Reshaping a minibinder against a phage gp6-like head-tail connector protein

The target is a phage gp6-like head-tail connector protein from Eubacteriales: MDKQKVKEYLRVDFDEDDGIIEQMMAAAENYIIAAVGKYDSSNEKANMLFMALVQDLYDNRTLMVTEQQKKRMSYTFGSIILQLQLQYEEVT

The starting design is a 68-residue minibinder: SERKQRRIRELIERRADRIGDRARSSLRFAGEIAENDPEAGRLHARELEEDPNEIPREAGEALREIAQ

Co-folded model of the target and the binder:
Amino acid sequence: MDKQKVKEYLRVDFDEDDGIIEQMMAAAENYIIAAVGKYDSSNEKANMLFMALVQDLYDNRTLMVTEQQKKRMSYTFGSIILQLQLQYEEVT
Amino acid sequence: SERKQRRIRELIERRADRIGDRARSSLRFAGEIAENDPEAGRLHARELEEDPNEIPREAGEALREIAQ
Repeated sequence: MDKQKVKEYLRVDFDEDDGIIEQMMAAAENYIIAAVGKYDSSNEKANMLFMALVQDLYDNRTLMVTEQQKKRMSYTFGSIILQLQLQYEEVT
Repeated sequence: SERKQRRIRELIERRADRIGDRARSSLRFAGEIAENDPEAGRLHARELEEDPNEIPREAGEALREIAQ
């Protein structure tokens, strides 16, 4: 996911937060890799999860993906997470 | 309840060669959501029923029955 698109989604038009936004983007990607098995930045459903988590981290000004946030993502996006998991775990 | 969760367990068993560990955990959790929050379960079911692939659609049908 491109940082510029993330800033547009967050409605940030200044550069002072670029460093922390990059760290939040990395945290969001790591969550998706743990939850789904990989992060495919060309997949729109994966990008929906990514943006939702980055937004949540930015709104709370935190770099830590808490267990509460993980539960909220599963509750809200459970069908999307499942669809992605079934795309990647369909082997054997 | 155990009766409603049986639909999810049977799906997992029937498709065990196609459903991995992450998906099994997510299916069980989704079943609990559908039982305890039928509106959320119906939203999840709708999304899954629109998937072009058979297993996601079967999961959506199971969640819709639980959410009834």

The site follows a target helix from S74 to L86, with aromatic Y75 near one end and hydrophobic L82 and L86 toward the other. Beyond them, a target loop carries acidic E89 and V91, while a neighboring helix contributes A34 and A35.

All structures and binding changes here come from a model's predictions for each variant, with nothing measured. Each mutant is made from and compared with the working design, the best so far, and every change is to the binder.

Q: Binder G20, in a loop, hydrogen-bonds through its backbone to target E89. What does G20H do?

A: It brings a large predicted loss, and the model cannot place the binder reliably. The loop may need glycine's flexibility or small size.

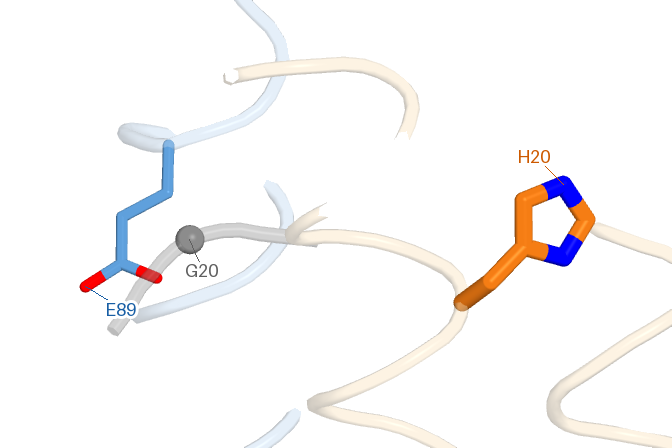
G20H laid onto the earlier pose near target E89, with the old side chain gray, the new one orange and target residues blue. In every panel, a dashed line is a polar contact in that particular model; the text counts only contacts that most of the models share.

Q: Binder A23, on helix 2, rests against target L86, and its backbone bonds to target E89. How does A23Q fare?

A: The mutant is expected to be a much weaker binder. No dependable complex emerges, perhaps because glutamine needs more room than this spot offers.

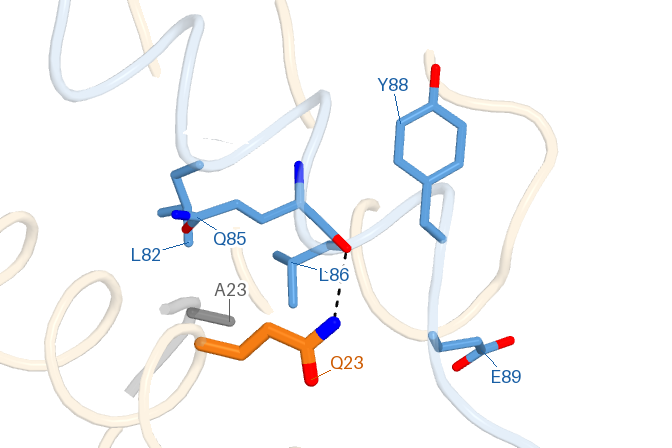
A23Q with target L82, Q85, L86 and E89.

Q: On helix 3, binder H44 hydrogen-bonds to the backbone of target Y75. What happens with H44S?

A: Binding is far less likely, by the model, and the pose is uncertain. Serine can form hydrogen bonds, but is probably too short to reach the same partner.

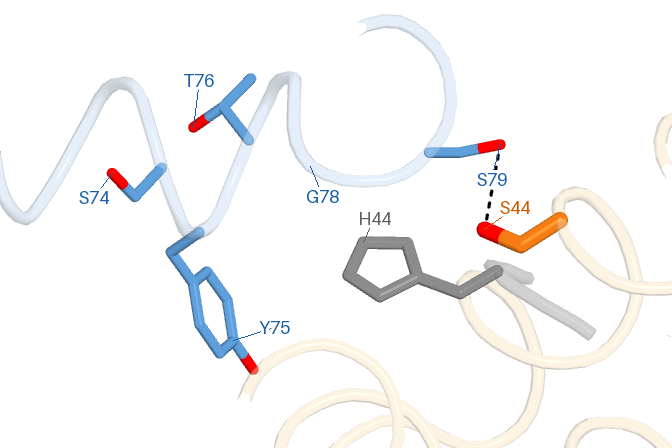
H44S with target Y75, G78 and S79.

Q: Binder L48 lies against target S79, L82 and Q83, and binder P56 against target L86. What comes of L48Q with P56I?

A: The pair is computed to be very unfavorable, with no reliable placement. Glutamine may spoil a hydrophobic contact, or losing proline may alter helix 4; the effects cannot be separated.

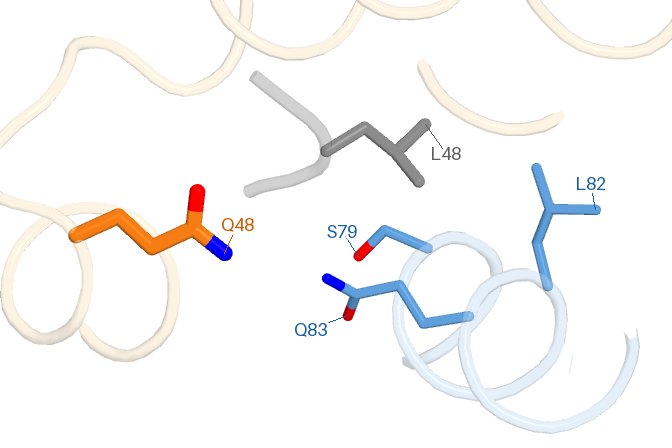
L48Q overlaid on the earlier pose, with target S79, L82 and Q83.

Q: Binder R22 forms a salt bridge with target E89, bonds to the target's A34 backbone and touches its A35, V36 and Q85. What if R22D is combined with L48H, at the leucine facing target L82?

A: The predicted loss is large, and the complex is poorly defined. Aspartate could repel target E89, while histidine could be a poor substitute for leucine's nonpolar surface.

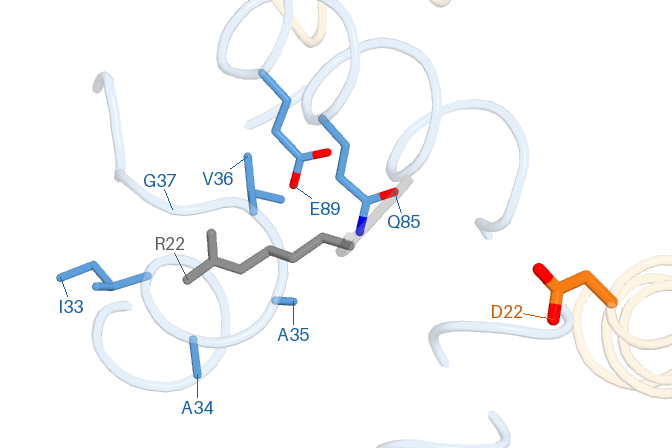
R22D overlaid on the earlier pose, with target A34, Q85 and E89.

Q: How about R22H alone, replacing the arginine that spans target A34 and E89?

A: This mutant is expected to bind much more weakly, and it finds no trustworthy pose. Histidine is shorter and mostly neutral, so it probably supplies neither the reach nor the charge.

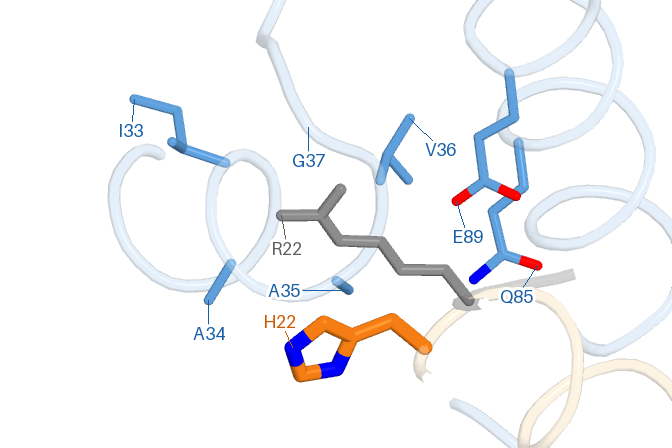
R22H overlaid on the earlier pose, with target A34, Q85 and E89.

Q: Binder D21 only grazes target E89, and binder L43 has no lasting contact with the target. What do D21P and L43E do?

A: They give a predicted gain, and both enter the working design. P21 now rests on target E89 and binder I19 reaches target L86, while E43 stays out of the interface. Proline may steady the start of helix 2 while removing an acid near E89, though L43E could also contribute.

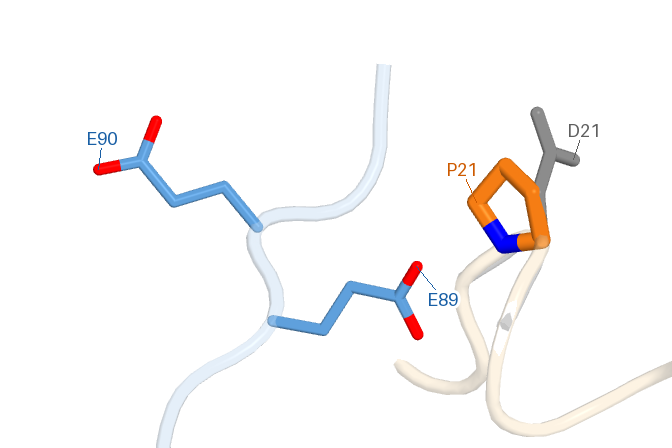
D21P with target E89 and E90.

Q: Binder A23 and I55 both touch target L86. What follows from A23L with I55F?

A: The model makes binding far less likely and offers no credible arrangement. Both changes add bulk around the same target leucine, so crowding is a plausible cause.

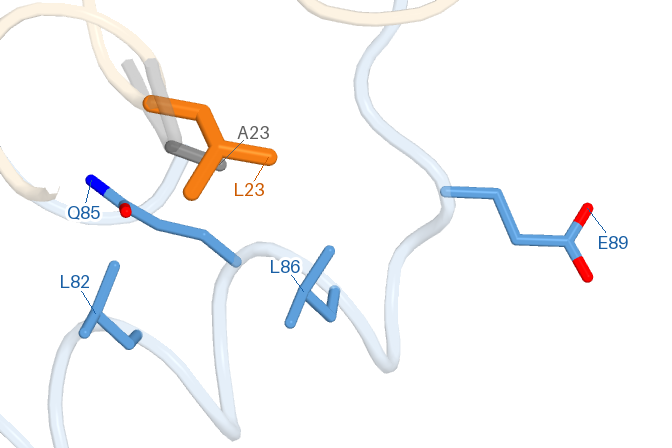
A23L with target L82, Q85, L86 and E89.

Q: Binder G20 now just brushes target E89 and V91, while binder I33 leans on target Y75. How do G20N and I33V fare?

A: Together they are computed to be strongly unfavorable, leaving the pose unresolved. As with G20H, the loop may miss its glycine, although the shorter valine could share responsibility.

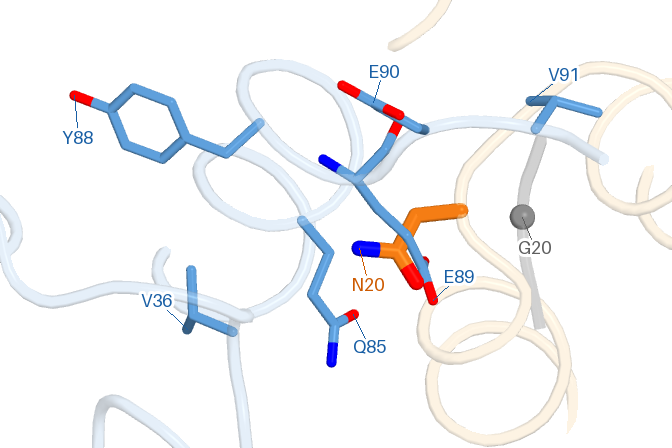
G20N overlaid on the earlier pose, with target Y88, E89 and V91.

Q: Binder R22 still bridges target A34 and E89, and binder A40 scarcely reaches target Y75. What about R22K with A40T?

A: This is expected to be a stronger binder, and both changes carry forward. K22 keeps the hydrogen bond to target A34 and contact with target Q85 and E89, but gives up the salt bridge and target A35 and V36. T40 and binder F29 now meet target Y75, and binder H44 meets target S79. Fuller packing around the tyrosine may explain the result, but neither change is tested alone.

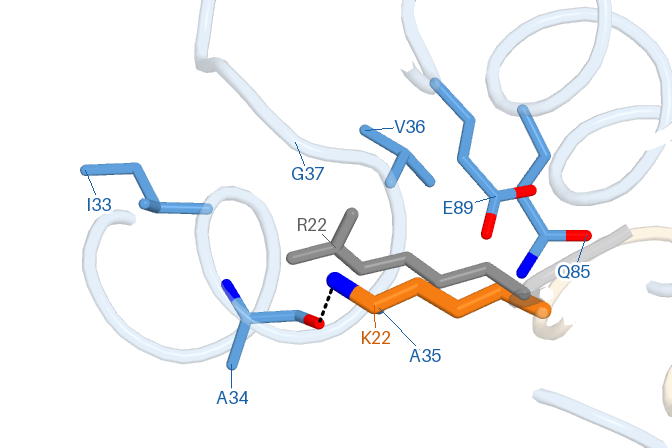
R22K with target A34, A35, Q85 and E89.

Q: With binder K22 touching target A34, Q85 and E89, and binder I33 on target Y75, what do K22E and I33V do?

A: They cause a large predicted loss. V33 still touches the tyrosine, but E22 makes only a backbone hydrogen bond to target Q85. Binder I19 leaves target L86, and binder A23 loses its bond to target E89. Repulsion between E22 and E89 is a likely contributor.

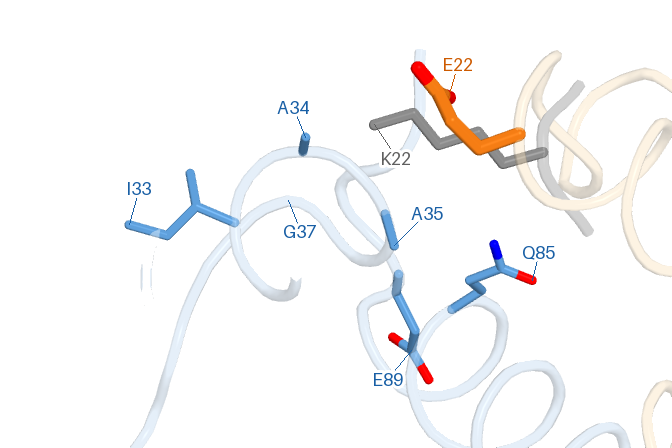
K22E with target A34, Q85 and E89.

Q: Binder L48 still covers target S79, L82 and Q83. What does L48N do by itself?

A: By the model, binding becomes much less likely, with no settled pose. This single change suggests that a small polar amide cannot replace leucine's hydrophobic packing.

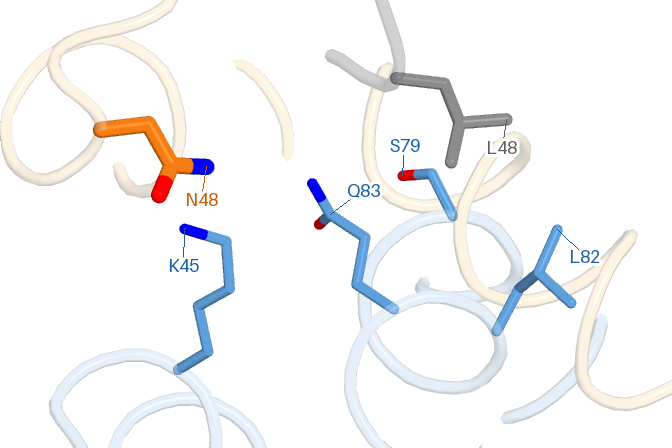
L48N overlaid on the earlier pose, with target K45, S79, L82 and Q83.

Q: Binder F29 lies over target S74 and Y75, and binder P56 touches target L86. How does F29K with P56V turn out?

A: The combination is computed to be very unfavorable. K29 holds no stable contact, V56 moves to target Q83, and binder E47 leaves target S79. Binder D51 gains a salt bridge to target K45, which apparently cannot offset the packing lost at both ends of the site.

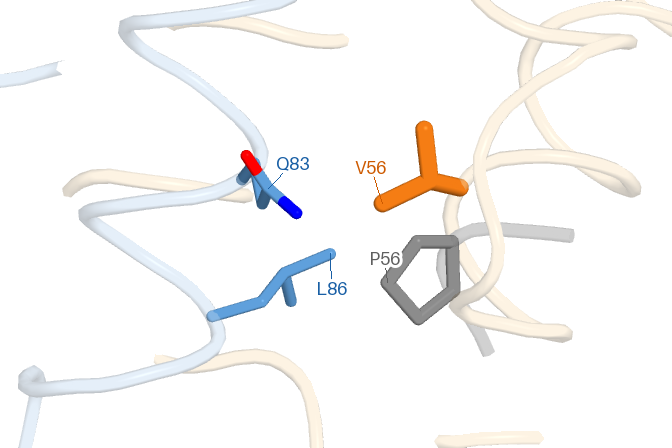
P56V with target Q83 and L86.

Q: Binder loop residue D37 touches and hydrogen-bonds to target Y75. What if D37L accompanies L48E, at the leucine beside target L82?

A: A much weaker binder is expected, and its position is unclear. Leucine cannot make aspartate's side-chain hydrogen bond, and burying a charge at position 48 is probably costly. Either could be enough.

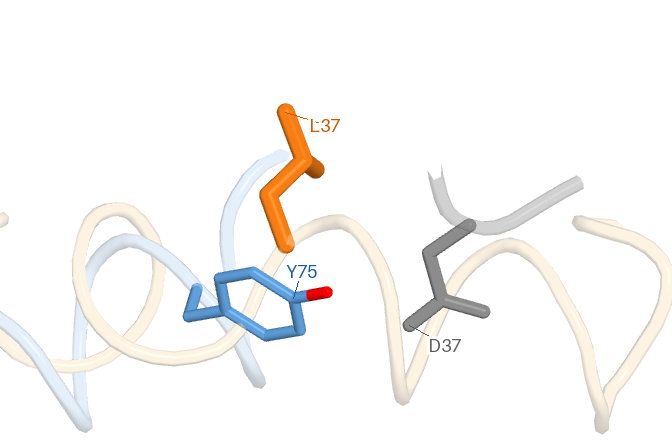
D37L overlaid on the earlier pose, with target Y75.

Q: Binder A30, on helix 2, makes no consistent contact with the target. What does A30L do?

A: The change is computed to be favorable and joins the working design. L30 settles against target G78 and L82. Binder S26 also gains contact with target L82, and binder H44 with target F77 and G78. Glycine has no side chain, so leucine probably fills a hollow over G78 that alanine left open.

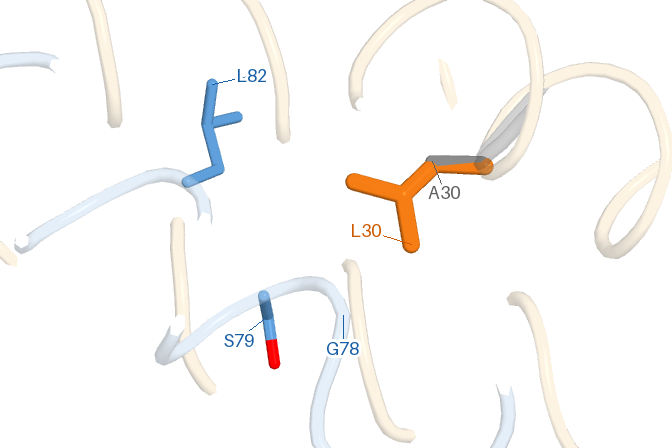
A30L with target G78, S79 and L82.

Q: Binder A23 contacts target L86 and E89, and binder L27 sits on target L82. What comes of A23E with L27F?

A: The result is a predicted loss. E23 touches target L82, Q85 and L86 but brings its negative charge close to target E89. F27 has no steady partner, and binder K22 loses target Q85 and E89. Charge repulsion and a poorly fitting ring may both matter.

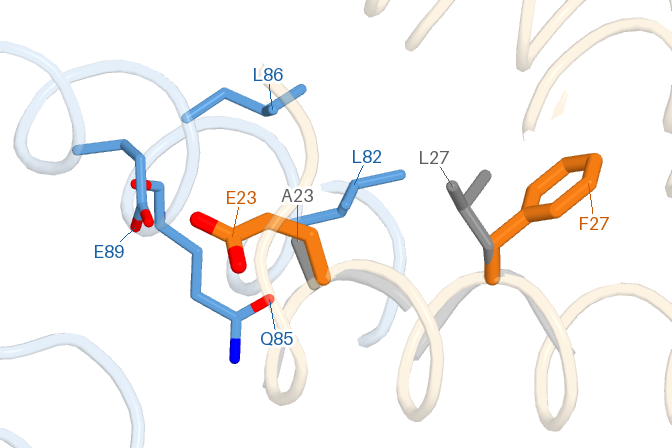
A23E and L27F with target L82, Q85, L86 and E89.

Q: Binder K22 reaches target A34, Q85 and E89, while binder L48 meets target S79, L82 and Q83. How do K22A and L48F fare?

A: The mutant is far less likely to bind, by the model. A22 retains only its backbone bond to target E89, and F48 keeps target S79 and L82 but not Q83. Binder S26 and L30 lose target L82, and binder F29 loses target Y75. Alanine probably lacks the reach, and the bulky ring may push helix 2 away.

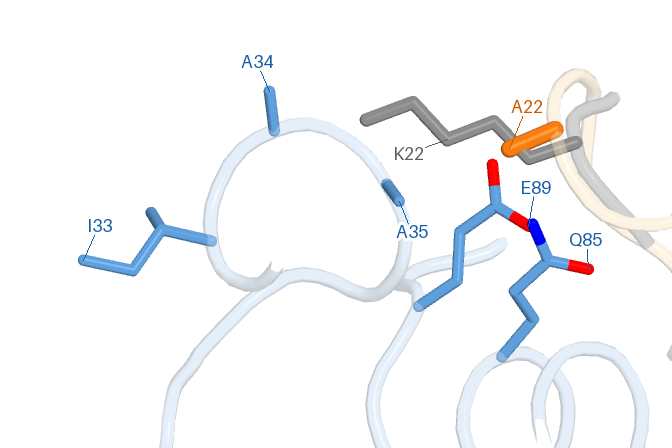
K22A with target A34, Q85 and E89.

Q: In the binder's loops, D17 lightly touches target V91, and D37 hydrogen-bonds to target Y75. What happens with D17V and D37L?

A: There is a large predicted loss, with no convincing complex to inspect. Both mutants containing D37L fare badly, which points toward the bond to the tyrosine, but neither isolates that change.

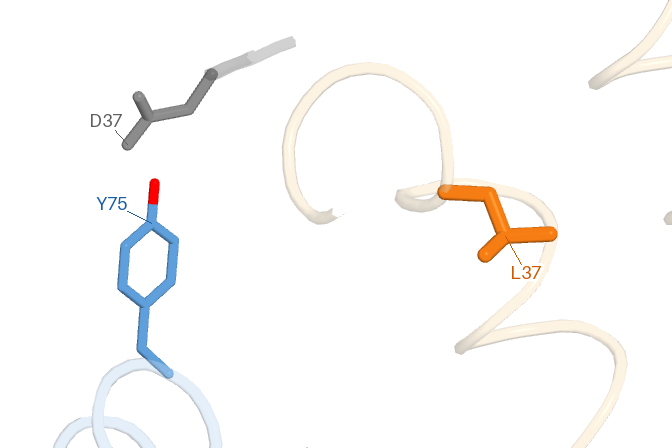
D37L laid onto the earlier pose beside target Y75.

The best design overall carries D21P, R22K, A30L, A40T and L43E. Its interface is modelled with confidence, and it is expected to be a much stronger binder than the starting design.

Its sequence is: SERKQRRIRELIERRADRIGPKARSSLRFLGEIAENDPETGREHARELEEDPNEIPREAGEALREIAQ

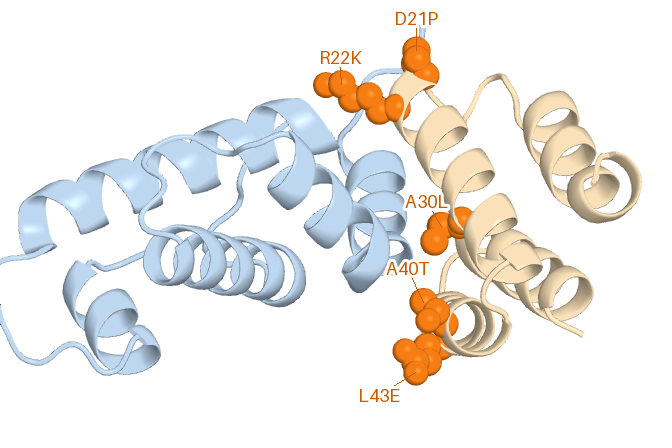
The whole final complex, with the target pale blue, the binder pale orange and side chains that differ from the start as orange spheres.

The predictions favor a closely fitted hydrophobic surface along the target helix. Binder leucines 27, 30 and 48 surround target L82, with L30 also covering target G78, while binder I19, A23, I55 and P56 gather around target L86. The clearest single-change evidence supports leucine at 30 and 48 and a small alanine at 23.

Around target Y75, the favored design combines packing from binder F29, I33 and T40 with hydrogen bonds from binder D37 and H44. Near target E89, the predictions prefer glycine at binder position 20 and a long, positive side chain at 22 that can reach the target's A34 backbone; proline at 21 fits as well. They argue against acids at binder positions 22 and 23, extra bulk around target L86, polar or aromatic replacements for binder L48, and shortening binder H44, although several of these lessons rest on paired changes.